User: The target is a helix-turn-helix domain-containing protein: MKEIEKEKENIDINQKILSQADLYKILPFGKTKIKELIKAEKLPLVKIGNDYITTFNILENWIKENIGEEIYY

The starting design is an 89-residue minibinder: SEEEKLIREILDLLRKIYDKLEEARKNIDDVDILIDIIIEVFSPLIDLVFKFREARREGIDTKGLRKQALAGLDGLRAVMDEVAREEAS

Predicted structure:
């Protein structure tokens, strides 16, 4: 269940903090793969203490950069 | 071939994105539905990031497909803007 999407009209979608639990619901991978990607720093996350967070805006910008740029990886 | 399989996977993800964006247009007045759609569109877009990286490693030219994905991302941005507008009013 996606608990974050039913709560409030008061929270700006662009400012909503997405927890690691939310990432398990959003990302198109199983937990094992997600943990692997987090450890390899392949996801657009911000580490705060022992937690990893992101936002829809961070995800959007990351997608745009990774799809729209002709860059060497 | 592996190339054909990867292209088909990318096309399937693009179709899913655009189907969800059309669903958003049909439900433009229901914030809860729009929020669900936003999440459901982010998932295939993130999948596409990794599929396009794979395609690049295989030497596949995906410029046209990436343009379609970017257009999908613009559509997602429009849905997010609509949610923000509805919540502000």
């Amino acid at each position: 269940m996606k608990e974050i999407e039913k709560e409030k009209e008061n929270i700006d979608i662009n400012q909503k903090i997405l927890s690691q639990a939310d990432l398990y619901k959003i990302l198109p991978f199983g937990k094992t793969k997600i943990k692997e990607l987090i450890k390899a720093e392949k996801l657009p996350l911000v580490k705060i203490g022992n937690d990893y967070i992101t936002t829809f805006n961070i995800l959007e910008n990351w997608i745009k950069e990774n799809i729209g740029e002709e860059i060497y990886y | 071939s592996e190339e054909e399989k990867l292209i088909r996977e990318i096309l399937d993800l693009l179709r899913k994105i655009y189907d969800k964006l059309e669903e958003a247009r049909k439900n433009i007045d229901d914030v809860d539905i729009l929020i669900d759609i936003i999440i459901e569109v982010f998932s295939p877009l993130i999948d596409l990031v990794f599929k396009f990286r794979e395609a690049r490693r295989e030497g596949i030219d995906t410029k046209g497909l990436r343009k379609q994905a970017l257009a999908g991302l613009d559509g997602l941005r429009a849905v997010m803007d609509e949610v923000a507008r509805e919540e502000a009013s």

How does it sit?

Reply: Its second and third helices face the target. Binder F42, I46, V49 and F50 cover a hydrophobic surface including target L27, F29, F56, W62 and I63, while binder R77 pairs with target E60. All structures and binding effects here are computed, not measured.

User: Which way would the replacements K63R/K67I/E87Q move binding?

Reply: Upward, by prediction, so this mutant becomes the running best. Binder Q87 hydrogen-bonds to the backbone of target I11 and I13, where glutamate only grazed the surface. Binder R63 meets target I71, which binder I67 brushes. The amide's ability to donate hydrogen bonds may help, though no replacement is isolated.

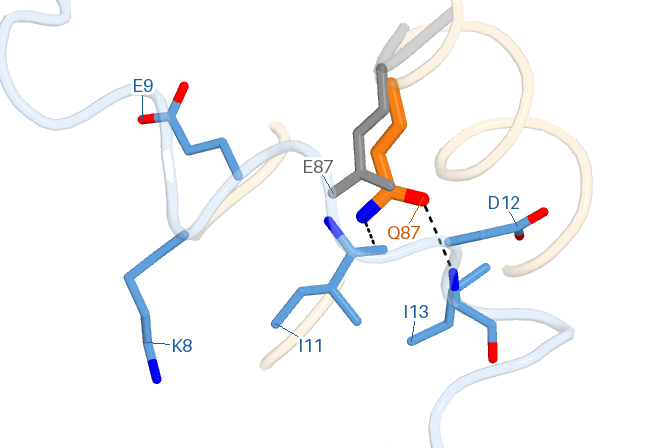
E87Q beside target I11 and I13, with the old side chain gray, the new orange and target residues blue. These views use one predicted model apiece and draw its polar contacts as dashes; some don't hold up in repeat predictions, and the text doesn't count them.

User: Does F42N/L70A/V83S retain, exceed or fall short of the running best's binding?

Reply: It is predicted to fall far short. Binder F42 spanned target F56, L59, E60 and I63; asparagine keeps only L59. Binder A70 loses most of leucine's contacts, S83 leaves target I13, and the binder shifts. Lost hydrophobic bulk is the likely cause.

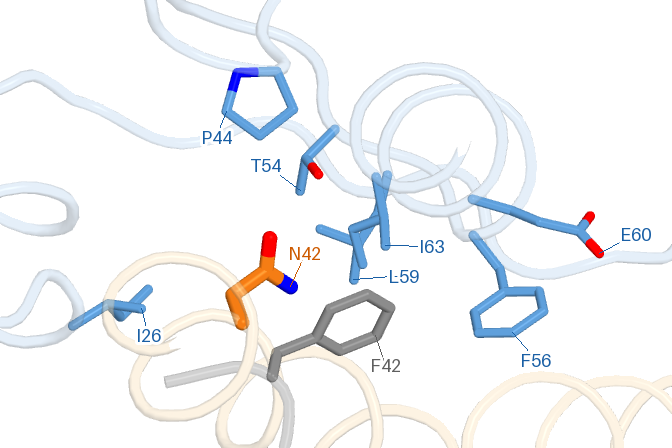
F42N with target F56, L59, E60 and I63.

User: Would dropping I7M/R25A/R53K mean missing a better binder?

Reply: No, predicted binding is about the same, so the running best stands. Binder positions 7 and 25 have no lasting target contact, and lysine preserves arginine's hydrogen bond to target N66.

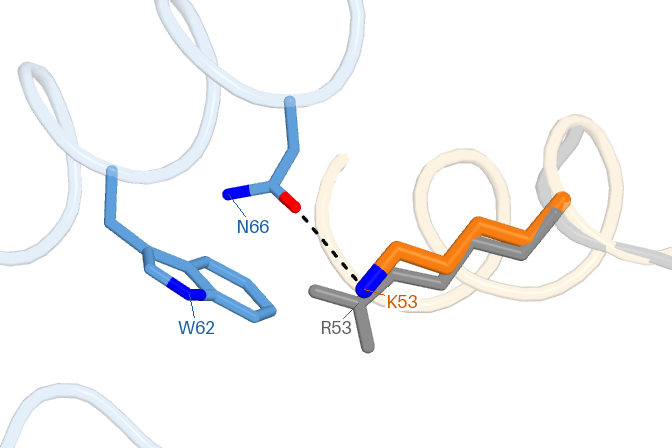
R53K with target W62 and N66.

User: Does R53T/R77H/Q87Y bind less or more avidly?

Reply: Less avidly, the model predicts. Binder T53 misses target N66. Binder H77 hydrogen-bonds to target E60 but loses arginine's salt bridge and its bonds to target N14 and N57. Binder Y87 trades backbone bonds for contact with target N10. The thinner polar network probably costs.

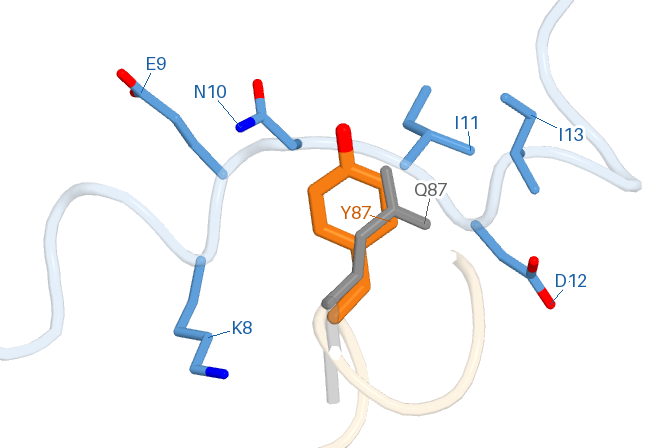
Q87Y with target N10, I11 and I13.

User: Would I17V/R53K/M80R bind any differently?

Reply: Yes, it is expected to bind more weakly. Where methionine made light contact, binder R80 bridges to target E60 and takes over binder R77's bonds to target N14 and N57, so the arginines may compete. Binder K53 keeps its bond, and position 17 stays off the interface.

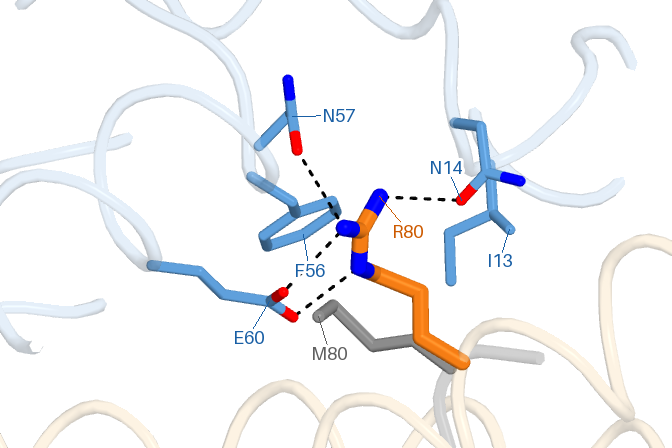
M80R with target N14, N57 and E60.

User: True or false: L48I/L70K/V83R would outperform the running best.

Reply: False, it is predicted to underperform badly. Binder L70 lay against target K64, I67, G68 and I71; lysine keeps only I71, perhaps because its charge suits neither the isoleucines nor K64. Binder R83 still meets target I13, while I48 loses a faint touch on target I67.

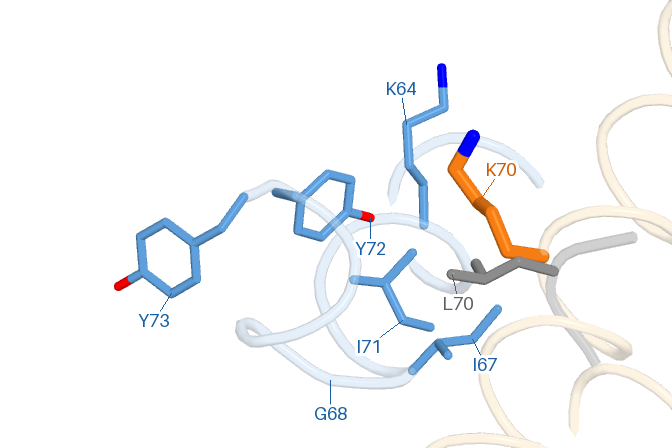
L70K with target K64, I67, G68 and I71.

User: In what direction would R56H/L73Y/V83F take binding?

Reply: Steeply downward in the prediction. Binder H56 meets target I71 but gives up salt bridges to target E69 and E70. Binder Y73 gains a hydrogen bond to target E60 but leaves target I63, and F83 stays on target I13. Lost charge pairing and poorly fitting rings could both contribute.

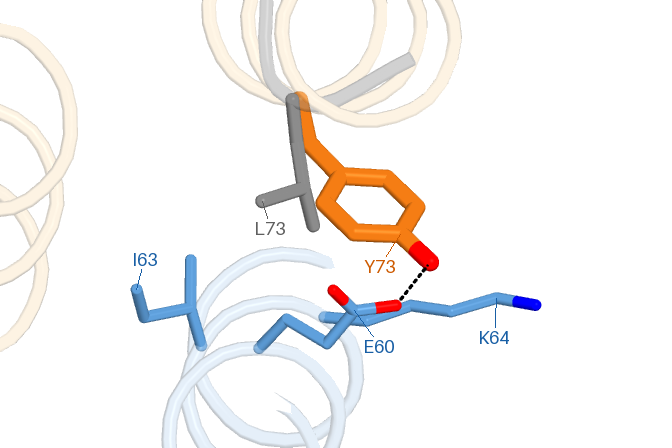
L73Y with target E60, I63 and K64.

User: Does L45I/R66G/R77E match, beat or trail the running best?

Reply: It trails by far in computed binding. Glycine removes binder R66's bonds to the backbone of target I67 and E69. Binder E77 pairs with target K64 but puts negative charge beside target E60, a likely repulsion. Binder I45 still meets target I63.

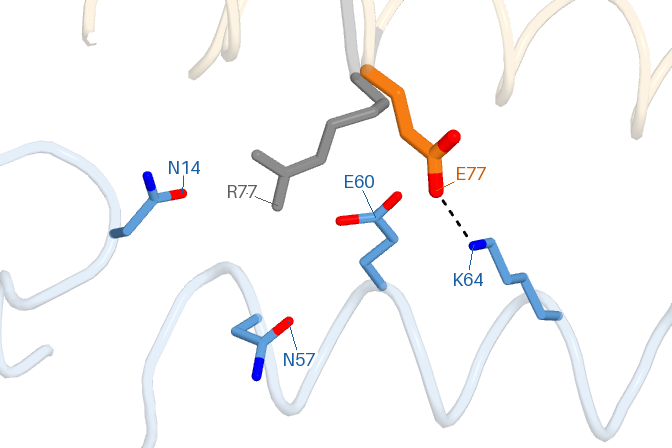
R77E with target N14, N57, E60 and K64.

User: Would skipping I46L/I67Q/Q87M overlook a better binder?

Reply: No, predicted binding declines sharply. Leucine at binder 46 loses target P28, suggesting that shape matters there, and binder M87 cannot make glutamine's backbone bonds. Binder Q67 brushes target I71 as before.

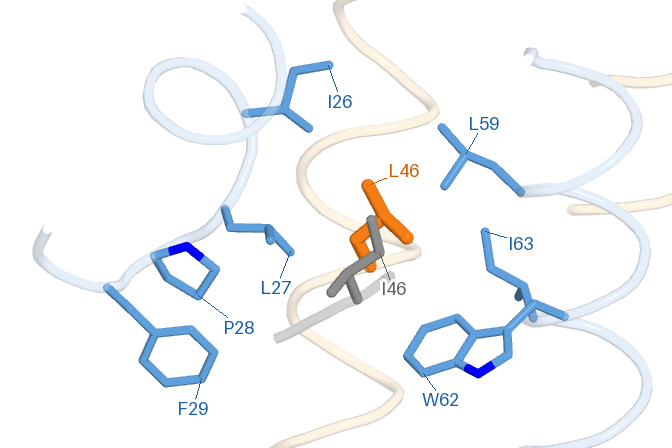
I46L with target L27, P28, W62 and I63.

User: Is L45M/V49L/R56Y a more or less avid binder?

Reply: Much less avid, as modelled. Binder M45 keeps target I63, but L49 loses target I63 and I67, perhaps being too large for valine's niche. Binder Y56 forfeits both salt bridges.

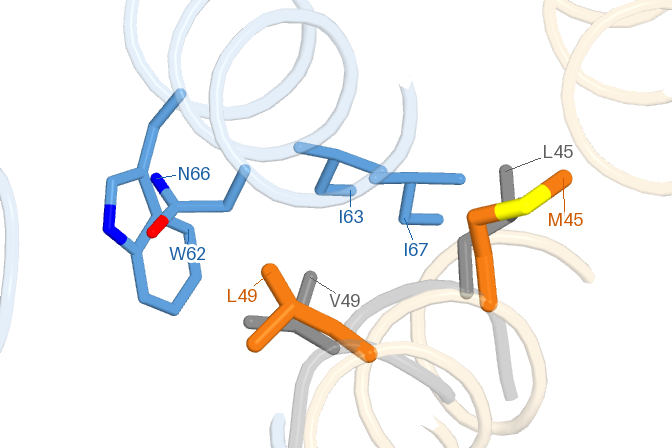
V49L and L45M with target W62, I63, N66 and I67.

User: Would I7M/I38V/R53K change binding?

Reply: Yes, it is predicted to bind more strongly and becomes the running best. Binder V38 keeps isoleucine's contacts with target I13 and F56, and binder M80 settles against F56. Binder K53 now rests against target N66 as well as bonding to it; M7 stays distant. I7M/R53K tied earlier alongside R25A, which points to I38V without isolating it.

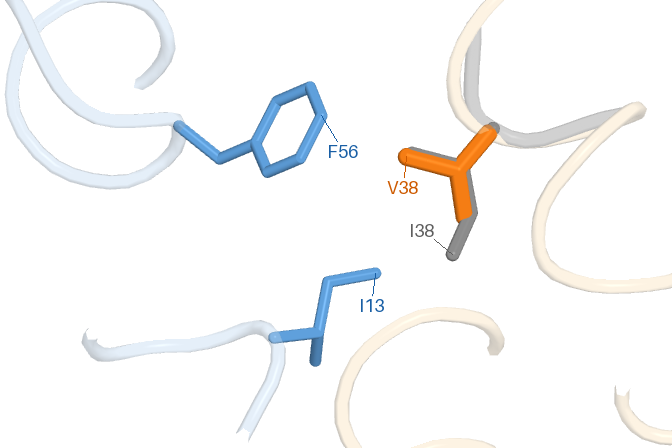
I38V with target I13 and F56.

User: True or false: I17V/V38I/V41L would beat this running best.

Reply: False, predicted binding is weaker. Binder I38 loses target F56 and only skims I13, while binder I39 and S43 let go of target I26. Valine may fit better at 38, though binder V17 and L41, neither touching the target, could act indirectly.

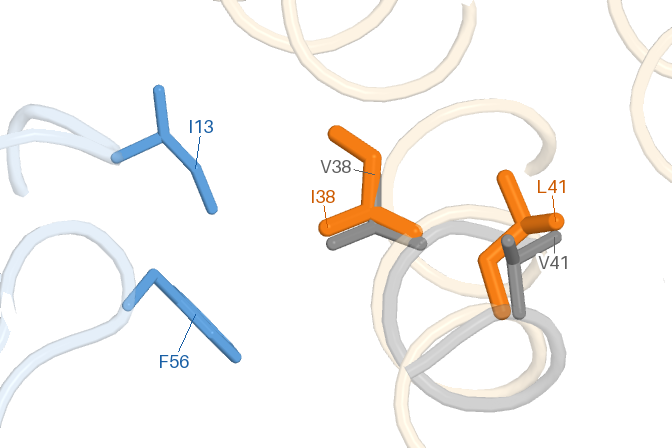
V38I and V41L with target I13 and F56.

User: Where would P44A/R56K/R85A move binding?

Reply: It essentially stays put in the prediction, so these are not carried forward. Binder K56 keeps the salt bridge to target E69 but not E70, suggesting that one can suffice. Binder positions 44 and 85 make no regular target contact.

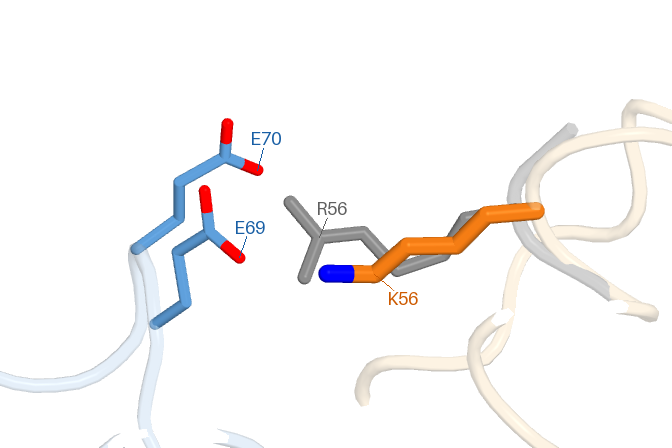
R56K with target E69 and E70.

User: Does L45I/I46V/R66P retain, exceed or fall short of the running best's binding?

Reply: It falls well short, by prediction. Binder V46 gains target F29 but loses target I63, which binder I45 still touches. Binder P66 meets target E70 and I71 but cannot make arginine's hydrogen bonds, and may distort its own helix.

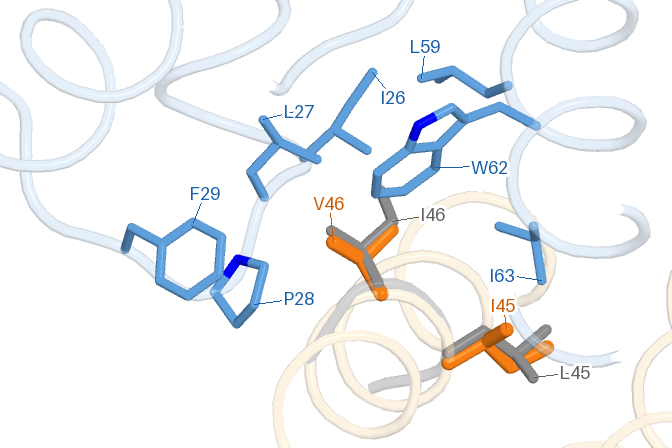
I46V and L45I with target L27, P28, F29 and I63.

User: Would leaving out I46M/F50K/A69G cost a better binder?

Reply: No, expected binding drops heavily. Binder F50 touched target F29, L37, L43 and W62; lysine keeps only F29, and its charge probably suits this greasy patch poorly. Binder G69 loses target I67, while M46 keeps isoleucine's partners.

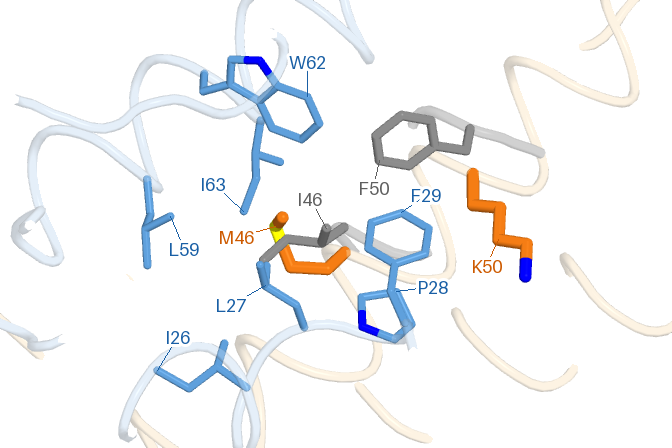
I46M and F50K with target L27, P28, F29 and W62.

User: Does F50I/R63M/M80R bind more or less avidly?

Reply: Far less avidly, according to the model. Binder I50 is hydrophobic yet also keeps only target F29, so the ring's size seems to matter. Binder R80 again takes target N14 from binder R77, and M63 loses a light contact with target I71.

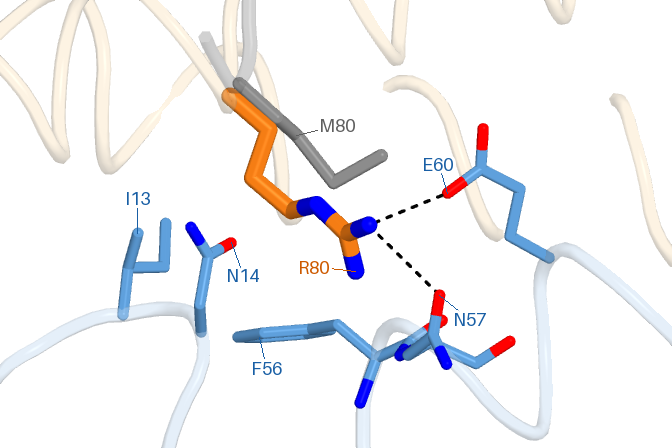
M80R with target N14, F56, N57 and E60.

User: Would L45V/F50I/A84I bind differently from the running best?

Reply: Yes, much more weakly in the prediction. Of phenylalanine's partners, binder I50 merely grazes target L37. Binder V45 adds target L59 and I84 leans on target N14, but the binder shifts and its F42 leaves target E60 and I63. The missing ring is again a plausible cause.

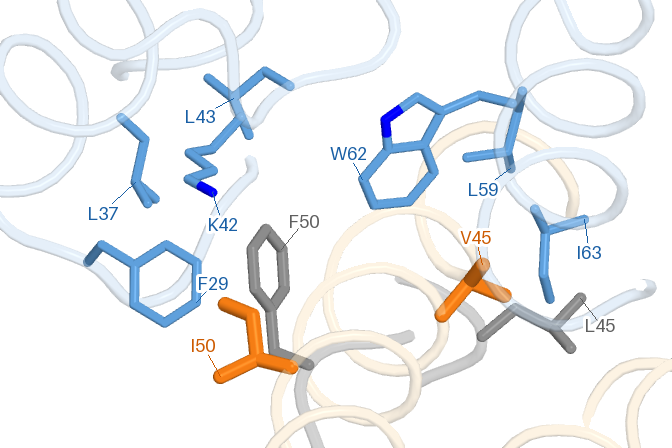
F50I and L45V with target F29, L37, L59 and I63.

User: Which design is best overall, and what does this target want?

Reply: The best predicted binder carries I7M/I38V/R53K/K63R/K67I/E87Q: SEEEKLMREILDLLRKIYDKLEEARKNIDDVDILIDIVIEVFSPLIDLVFKFKEARREGIDTRGLRIQALAGLDGLRAVMDEVAREQAS

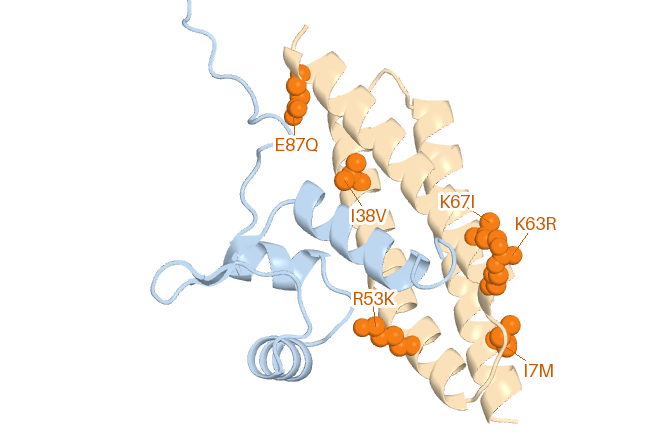
The final complex, with the target pale blue, the binder pale orange and side chains that differ from the start as orange spheres.

The predictions favor a closely fitted hydrophobic core, although grouped replacements leave each position's share uncertain. That means phenylalanine at binder 42 and 50, isoleucine at 46, valine at 38 and 49, and leucine at 70 and 73, covering target I13, L27 to F29, F56, W62, I63 and I67.

Around it, they favor a positive side chain at binder 56 for target E69, arginine at 77 for target E60, and hydrogen-bond donors: binder K53 for target N66, and binder R66 and Q87 for exposed target backbone.

They disfavor losing either phenylalanine, putting charged or polar groups in the core, reshaping binder 46 or 49, and placing an acid at 77 or a second arginine at 80.